Substitutions in an antibody Fv against an OmpR family regulator

The target was a DNA-binding response regulator of the OmpR family, from Alphaproteobacteria.

Target sequence: MEFESVILLVVEDEPAIQLFLEDTLQDAGFSVRVACQGDEAISLLDGADFAPVGVVTDIRLGKGLKGWDVARHARELHPEIAIVYVTGDSAADWQAYGVPKSVLLPKPFAGAQLVTAVATLLNEQTSSL

Starting Fv, with heavy (HC) and light (LC) chains each numbered sequentially: VH: QVQLVQSGAEVKKPGASVKVSCKASGYSFTIQFMHWVRQAPGQGLEWVGWILMQVRVTFYAQKFRGRVTMTRDTSISTAYMELSRLRSDDTAVYYCARREIRGGEIRKEYWGRGTLVTVSS VL: QAVLTQPPSVSGAPGQRVTISCTGSSSFNIGDNDVHWYQQLPGTAPKLLIYGDDKRQSGVPDRFSGSKSGTSASLAITGLQAEDEADYYCQSLILEELEYVFGGGTQLTVL

Predicted complex (target, then binder):
């Protein structure tokens, strides 16, 4: 039996966290594409053959576009796409800048928390705005 | 086209455990969640939890954490729900429901016919 | 304490229109979360009618429609038929807790 690959975009500029996110989601059975910067993430999302079902993005991505920008762009392309933000900062900005029906995971978090958040949002992929 | 066949009715004493099975006909190339929902006699629907069939990722309603375990055997297309330390108020029909997710396409959802679990002393 | 409140019963005559409301609580804003609607015919398993507030599941007649405005969701049934006599449940996801919840159910009687 073959399941269709469930593709997630992970956006994270710190290598140790990037590896943790990638490994955690791959172990759960997801296919993962990684972007190290917001601009790279936007480029991947604009690609004609790339259609992820979810984005896991750190809010702070060094200089340039932030996770807020990546998530908004993803939702413009795929209004139903699952969005999980990860952050070491306060949650206050998430209420102001986070896309609707997204989840915020404050660092540190367990891998199970990440997987549960992503999977729960996928359960609701047909959500309206 | 998908049918979910559940195991037969069970009668249990308080303190026992029950394991209900739900077998799906055929496979799909989509993300598949098996939800479990129960309904006590004369009452409404109550969500118990779900398992993501591709892997062993599960999530349970707070009310059932510590007493419920959901597993699956993909080689026979079967999901299981085990509820332990049964009480009389666990008497209910237990339904499995398969939710299929496909890249923003119309969601498909199928329900089993239910398994009556009666807990009596 | 109910998270989703539905009227316990509604009734209508054949051919009429009925609506069933689903209202959040002080602690749960239904407007931020998708609402799904289920039909349960007597002695049978529930069946998904409406998902994502207003989308009909395959095979559901267009006389069933869903809507959501502010703090309330609604299922409308037009051209009421005898076979519509059933229990109807709304369902939503409590996003803060990642838990699904059903409303208490509404018994529709066709007179």
């Amino acid at each position: 039996m073959e399941f269709e690959s469930v593709i997630l975009l992970v956006v994270e500029d710190e290598p140790a966290i990037q590896l943790f996110l990638e490994d955690t989601l791959q172990d759960a059975g997801f296919s993962v594409r990684v972007a190290c910067q917001g601009d790279e993430a936007i480029s991947l999302l604009d690609g004609a053959d790339f259609a992820p079902v979810g984005v896991v993005t750190d809010i702070r991505l060094g200089k340039g576009l932030k996770g807020w920008d990546v998530a908004r762009h993803a939702r413009e392309l795929h209004p139903e796409i699952a969005i999980v933000y990860v952050t070491g900062d306060s949650a206050a900005d998430w209420q102001a800048y986070g896309v609707p029906k997204s989840v915020l995971l404050p660092k540190p978090f367990a891998g199970a928390q990440l997987v549960t958040a992503v999977a729960t949002l996928l359960n609701e992929q047909t959500s309206s705005l | 086209q998908v049918q979910l066949v559940q195991s037969g009715a069970e009668v249990k004493k308080p303190g026992a455990s029950v394991k209900v099975s739900c077998k799906a006909s055929g496979y799909s190339f989509t993300i598949q969640f098996m939800h479990w929902v129960r309904q006590a006699p004369g009452q409404g629907l109550e969500w118990v939890g779900w398992i993501l069939m591709q892997v062993r990722v599960t999530f349970y309603a707070q009310k059932f954490r510590g007493r419920v375990t959901m597993t699956r055997d993909t080689s026979i297309s079967t999901a299981y729900m085990e509820l332990s330390r049964l009480r009389s108020d666990d008497t209910a029909v237990y339904y499995c429901a398969r939710r299929e997710i496909r890249g923003g396409e119309i969601r498909k959802e199928y329900w089993g016919r239910g398994t009556l679990v009666t807990v009596s002393s | 304490q109910a998270v989703l409140t539905q009227p316990p019963s509604v009734s209508g005559a054949p051919g009429q229109r009925v609506t069933i409301s689903c209202t959040g609580s002080s602690s749960f804003n239904i407007g931020d979360n998708d609402v799904h609607w289920y039909q349960q015919l007597p002695g049978t398993a529930p069946k998904l009618l409406i998902y994502g507030d207003d989308k009909r599941q395959s095979g559901v007649p267009d006389r069933f429609s869903g809507s959501k405005s502010g703090t309330s969701a609604s299922l409308a049934i037009t051209g009421l038929q005898a076979e519509d006599e059933a229990d109807y449940y709304c369902q939503s996801l409590i996003l803060e807790e990642l838990e699904y919840v059903f409303g208490g159910g509404t018994q529709l009687t066709v007179l």

All structures and binding changes here were computed by a structure prediction model, not measured.

The first trial put phenylalanine in place of HC Tyr27 and glycine in place of HC Glu105. Its predicted effect was to improve binding greatly, and it became the parent, the design used for subsequent substitutions. Either ring lay against target Met1. The glutamate had grazed target Thr126, while glycine also brushed Ser127 and Ser128, and HC Arg99 gained a hydrogen bond to the target's Asn123 backbone. A more flexible, less acidic loop may have settled better, but neither substitution was tested alone.

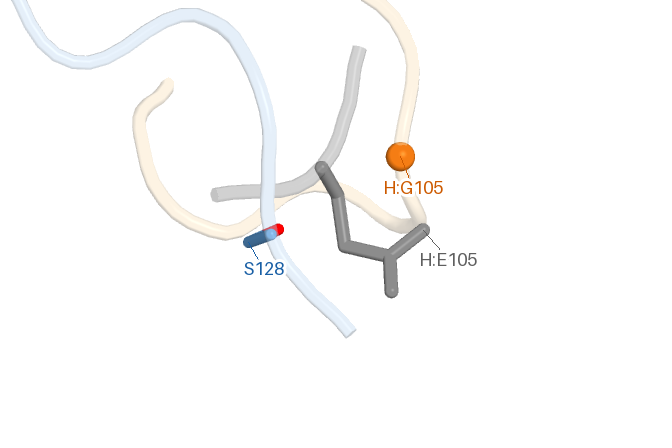
Glycine in place of HC Glu105 near target Ser128, with the old side chain gray, the new residue orange and the target blue. Throughout, dashed lines are the polar contacts of just the one model drawn; only those that persist from model to model count as bonds in the text.

With phenylalanine in place of HC Thr30 and valine in place of HC Trp50, the Fv was predicted to bind far worse than the parent. The threonine had been peripheral, whereas the tryptophan had covered target Ala119 and Thr120. The variant could not be placed reliably, so a gap left by the smaller valine was only a possible cause.

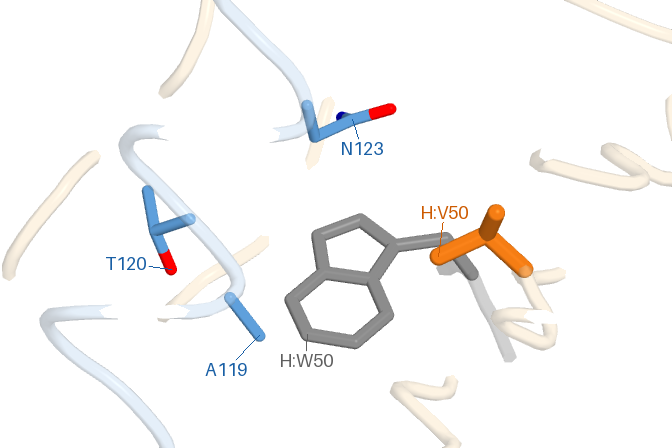
Valine in place of HC Trp50, with target Ala119, Thr120 and Asn123.

For serine in place of HC Thr30 and phenylalanine in place of LC Tyr51, computed affinity fell. Serine stayed marginal, and the ring still met target Thr126. HC Arg99 lost its salt bridge to target Glu124, though the local contacts did not explain why.

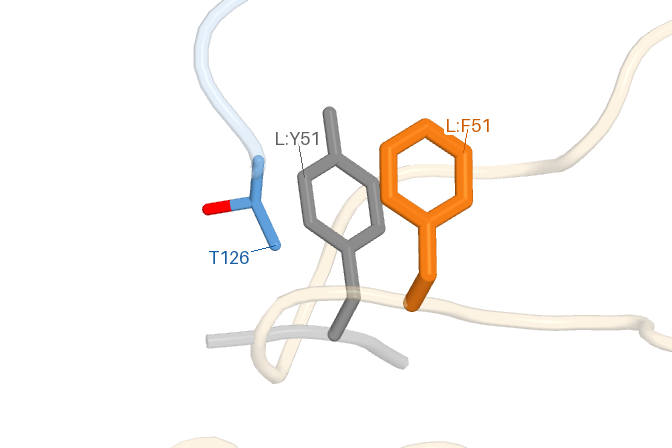
Phenylalanine in place of LC Tyr51, with target Thr126.

With asparagine in place of HC Gln54 and tyrosine in place of LC Leu98, the modelled interaction was favoured, and both were carried forward. The shorter amide kept its contact with target Phe3 and its hydrogen bond to the Glu4 backbone, and added Val6. Tyrosine covered target Thr116 and Thr120, as leucine had, plus Ala117. A broad ring plausibly suited those small helical side chains, though either substitution could have supplied the gain.

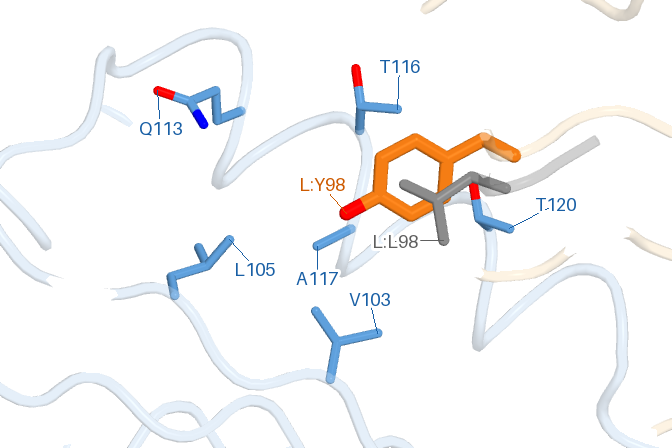
Tyrosine in place of LC Leu98, with target residues including Thr116, Ala117 and Thr120.

Glutamine in place of HC Phe33 and asparagine in place of HC Trp50 yielded a binder expected to grip far less firmly. In the parent, both rings met target Ala119, and the phenylalanine also reached Leu122 and Asn123. No trustworthy complex emerged; presumably small polar amides could not replace that aromatic surface.

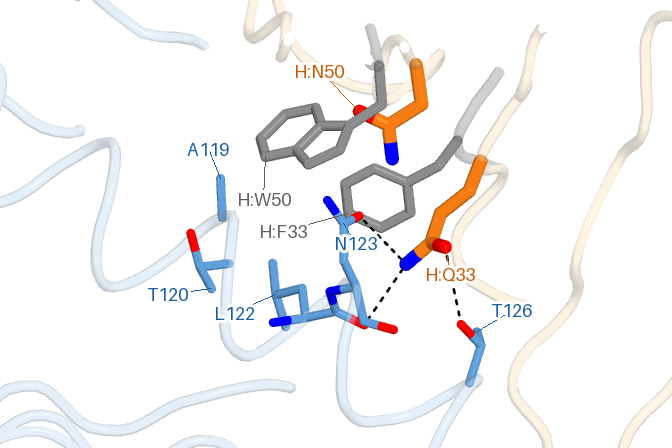
Glutamine in place of HC Phe33 and asparagine in place of HC Trp50, with target Ala119, Leu122 and Asn123.

Tyrosine in place of HC Arg56 and phenylalanine in place of LC Leu93 did essentially nothing to predicted binding, so the parent stayed. The arginine had only skimmed target Ala28, and tyrosine found no lasting contact. Phenylalanine rested against target Thr120 and Glu124 just as leucine had, suggesting room for a larger nonpolar group.

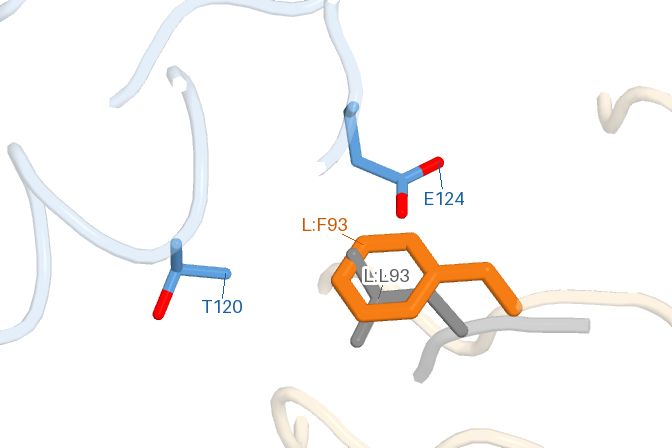
Phenylalanine in place of LC Leu93, with target Thr120 and Glu124.

The variant with methionine in place of HC Val57 and leucine in place of HC Arg102 was predicted to bind worse. Methionine kept target Val115 but traded Phe30 for Thr116 and Ala119. Leucine gave up the arginine's salt bridge to target Glu4 and its packing against Val53, which may have outweighed anything methionine added.

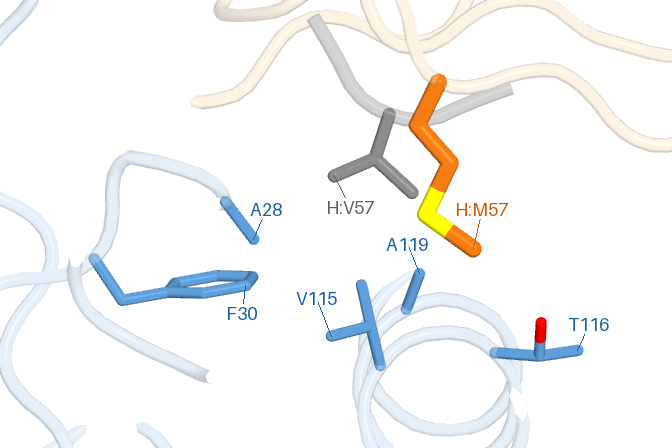
Methionine in place of HC Val57, with target Phe30, Val115, Thr116 and Ala119.

For aspartate in place of HC Phe33 and threonine in place of HC Ile106, computed affinity fell sharply. Aspartate lost the ring's packing and only grazed target Asn123, while threonine lost a faint contact with Thr126. The Fv shifted, and HC His35 no longer hydrogen-bonded to target Asn123. A charge probably suited the nonpolar patch at target Ala119 and Leu122 poorly.

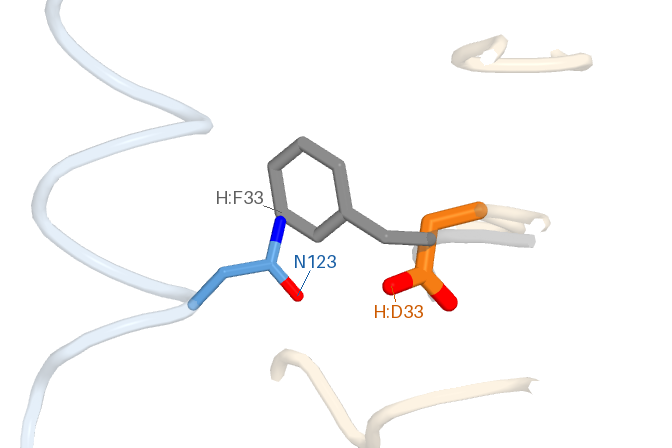
Aspartate in place of HC Phe33 near target Asn123, with the old binder laid onto the new pose.

With valine in place of HC Arg102 and tyrosine in place of LC Leu93, the modelled interaction was strongly disfavoured. Valine kept neither the salt bridge to target Glu4 nor the Val53 contact, and tyrosine held target Glu124 but lost Thr120 as the Fv moved. Since phenylalanine had been tolerated, the added hydroxyl was one suspect and the missing arginine another.

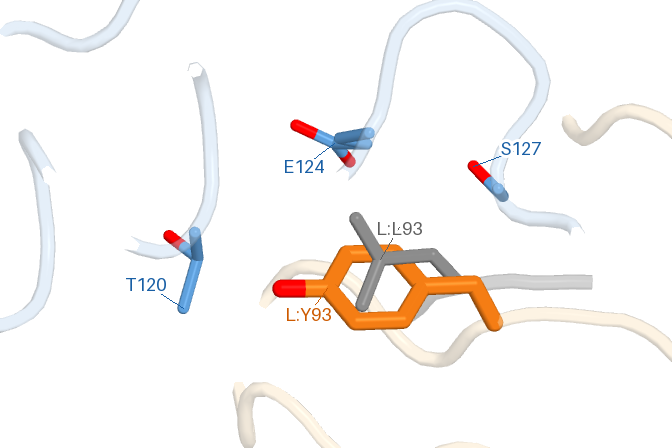
Tyrosine in place of LC Leu93, with target Thr120, Glu124 and Ser127.

Glycine in place of HC Ile31 and arginine in place of LC Leu93 gave a much looser predicted grip. Glycine surrendered the isoleucine's packing against target Val6 and Val53. Arginine kept leucine's contacts and formed a salt bridge with target Glu124, but HC Arg99 lost its own bridge there and the binder shifted. The new charge pair apparently just replaced an existing one.

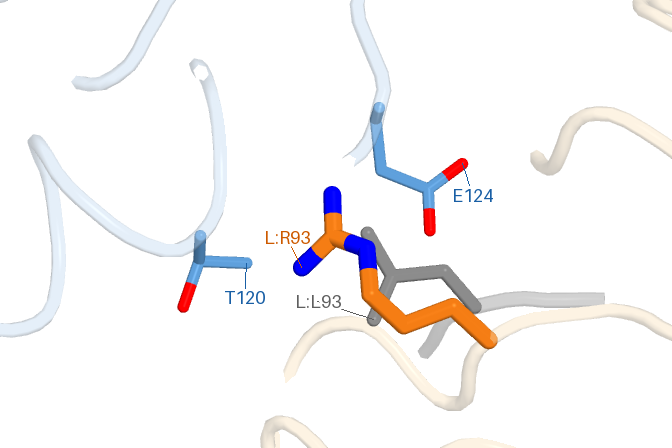
Arginine in place of LC Leu93, with target Thr120 and Glu124.

Glutamine in place of HC His35 and tryptophan in place of HC Arg107 improved predicted binding, and this variant became the parent. Glutamine preserved the hydrogen bond to target Asn123. Where arginine had hardly reached the target, tryptophan lay along Glu124, Gln125 and Thr126 and hydrogen-bonded to the Gln125 backbone. The HC Gly104 backbone also gained a bond to target Glu80. The ring was the more visible change, but this trial did not isolate it.

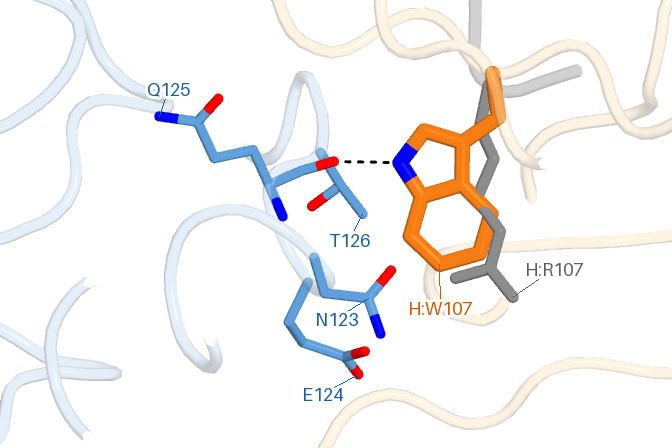
Tryptophan in place of HC Arg107, with target Asn123 through Thr126.

With arginine back in place of HC Trp107 and asparagine in place of LC Leu93, the Fv was expected to bind far worse. Arginine held none of the tryptophan's contacts, and asparagine retained target Glu124 but lost Thr120. Either loss of packing could have contributed.

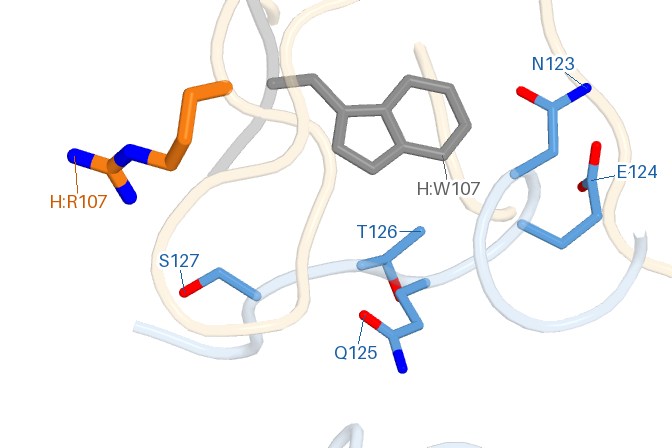
Arginine in place of HC Trp107, with target Asn123 through Ser127.

For valine in place of HC Phe33 and threonine in place of LC Asp34, computed affinity dropped steeply. Valine reached target Asn123 but no longer Ala119 or Leu122, hinting that nonpolar character without size was insufficient. Threonine swapped a salt bridge with target Lys101 for a hydrogen bond and lost the bond to Thr126. The Fv also moved, parting HC Gln35 from target Asn123.

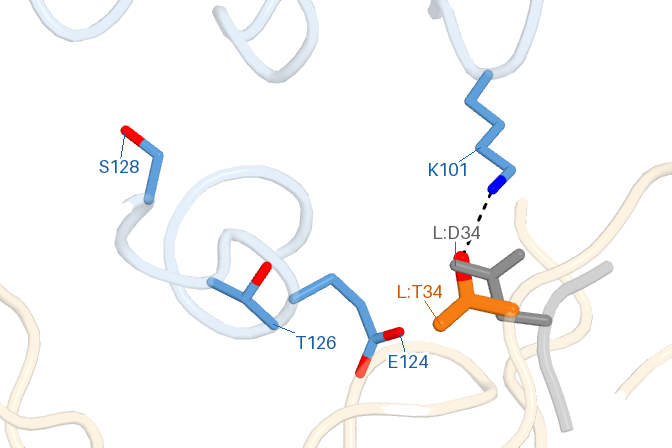
Threonine in place of LC Asp34, with target Lys101, Glu124 and Thr126.

With arginine in place of HC Asn54 and glycine in place of HC Arg99, the modelled interaction was heavily disfavoured. The asparagine had fitted against target Phe3, Val6 and the Glu4 backbone, and HC Arg99 had hydrogen-bonded to target Asn123. Crowding at one site and lost bonds at the other were plausible, but there was no dependable structure to check.

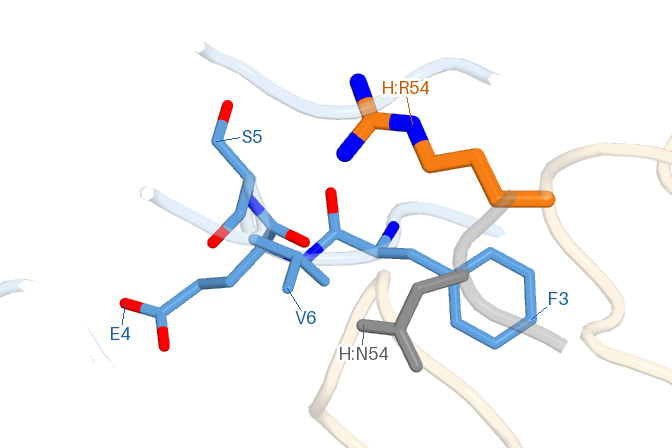
Arginine in place of HC Asn54 near target Phe3 through Val6, with the variant laid onto the parent's pose.

Tyrosine in place of HC Gly105 and threonine in place of LC Leu93 produced a binder predicted to hold far less firmly. Threonine hydrogen-bonded to target Glu124 but lost Thr120. Of the glycine's light contacts, tyrosine retained only target Ser127. HC Gly104 lost target Glu80 and HC Trp107 lost target Glu124, so the bulkier residue may have disturbed the loop.

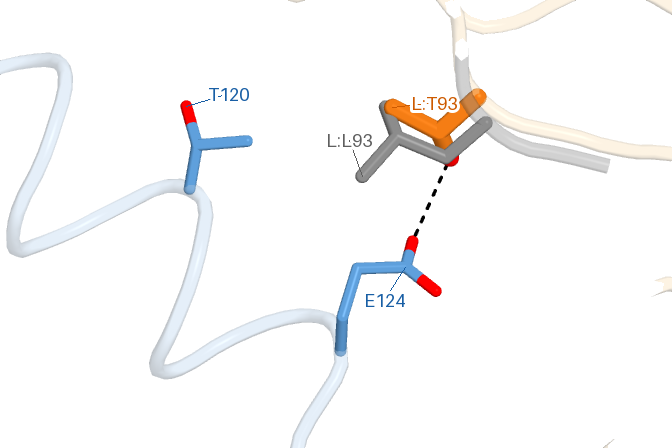
Threonine in place of LC Leu93, with target Thr120 and Glu124.

Glutamine in place of HC Trp107 and arginine in place of LC His36 left predicted binding essentially unchanged, and neither was kept. The tryptophan's contacts vanished, while arginine turned the histidine's hydrogen bond with target Glu124 into a salt bridge, and HC Arg99 regained its own. Charge pairing may have compensated, or the ring may have mattered less than it appeared to.

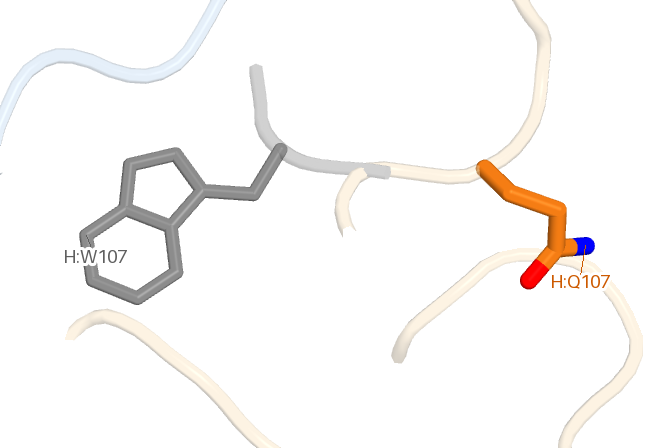
Glutamine in place of HC Trp107, with the old binder laid onto the new pose.

The variant with threonine in place of HC Ser28 and arginine in place of HC Trp107 was predicted to bind about equally, and the parent stayed. Neither serine nor threonine engaged the target. Arginine lost the ring's packing but bonded to the target's Glu124 backbone, and HC Phe29 picked up target Glu2, Phe3 and Glu4. The tryptophan thus looked replaceable, which pointed to LC Asn93 as the likelier cause of the earlier drop with this reversion.

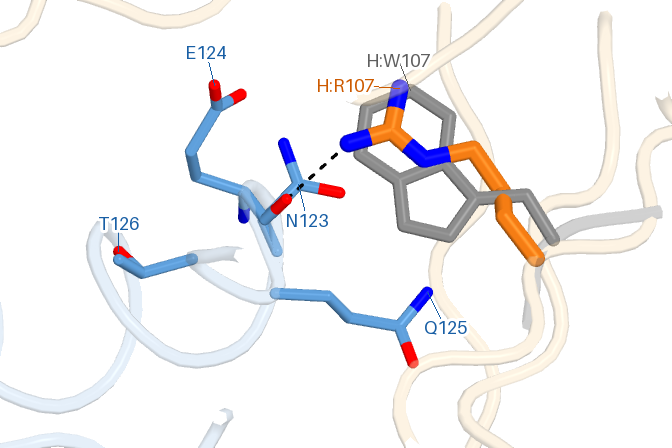
Arginine in place of HC Trp107, with target Asn123 through Thr126.

The best design came from the eleventh trial and was predicted to bind far better than the start, with a confidently modelled interface. It carried HC Phe27, Gln35, Asn54, Gly105 and Trp107, plus LC Tyr98.

Final sequence: VH: QVQLVQSGAEVKKPGASVKVSCKASGFSFTIQFMQWVRQAPGQGLEWVGWILMNVRVTFYAQKFRGRVTMTRDTSISTAYMELSRLRSDDTAVYYCARREIRGGGIWKEYWGRGTLVTVSS VL: QAVLTQPPSVSGAPGQRVTISCTGSSSFNIGDNDVHWYQQLPGTAPKLLIYGDDKRQSGVPDRFSGSKSGTSASLAITGLQAEDEADYYCQSLILEEYEYVFGGGTQLTVL

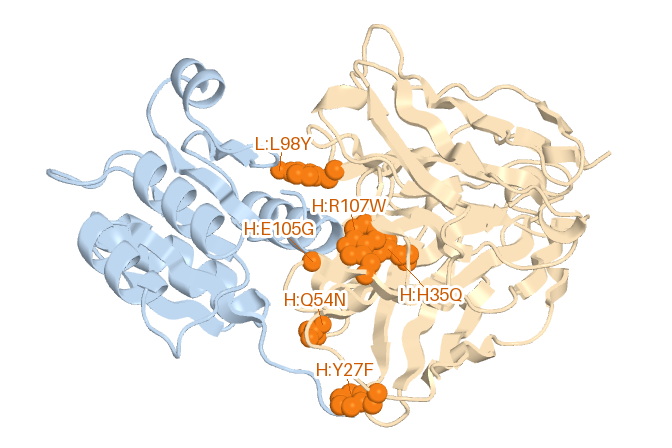
The whole final complex, with the target pale blue, the binder pale orange and side chains differing from the start as orange spheres.

Although paired substitutions left individual roles uncertain, the predictions favoured broad packing along the target helix from Val115 to Glu124: aromatics at HC 33, HC 50 and LC 98, and leucine or phenylalanine at LC 93. They also favoured hydrogen-bonding partners for target Asn123 (HC Gln35 and Arg99) and Glu124 (LC His36 and Tyr100), with LC Asp34 facing target Lys101. Near the target's N-terminus, the preferred designs held nonpolar HC Ile31, compact HC Asn54 and positive HC Arg102. Glycine appeared to suit HC 105, while HC 107 was more permissive. The predictions argued against shrinking the rings at HC 33 and 50, putting polar or charged residues at LC 93, and removing the arginines at HC 99 and 102.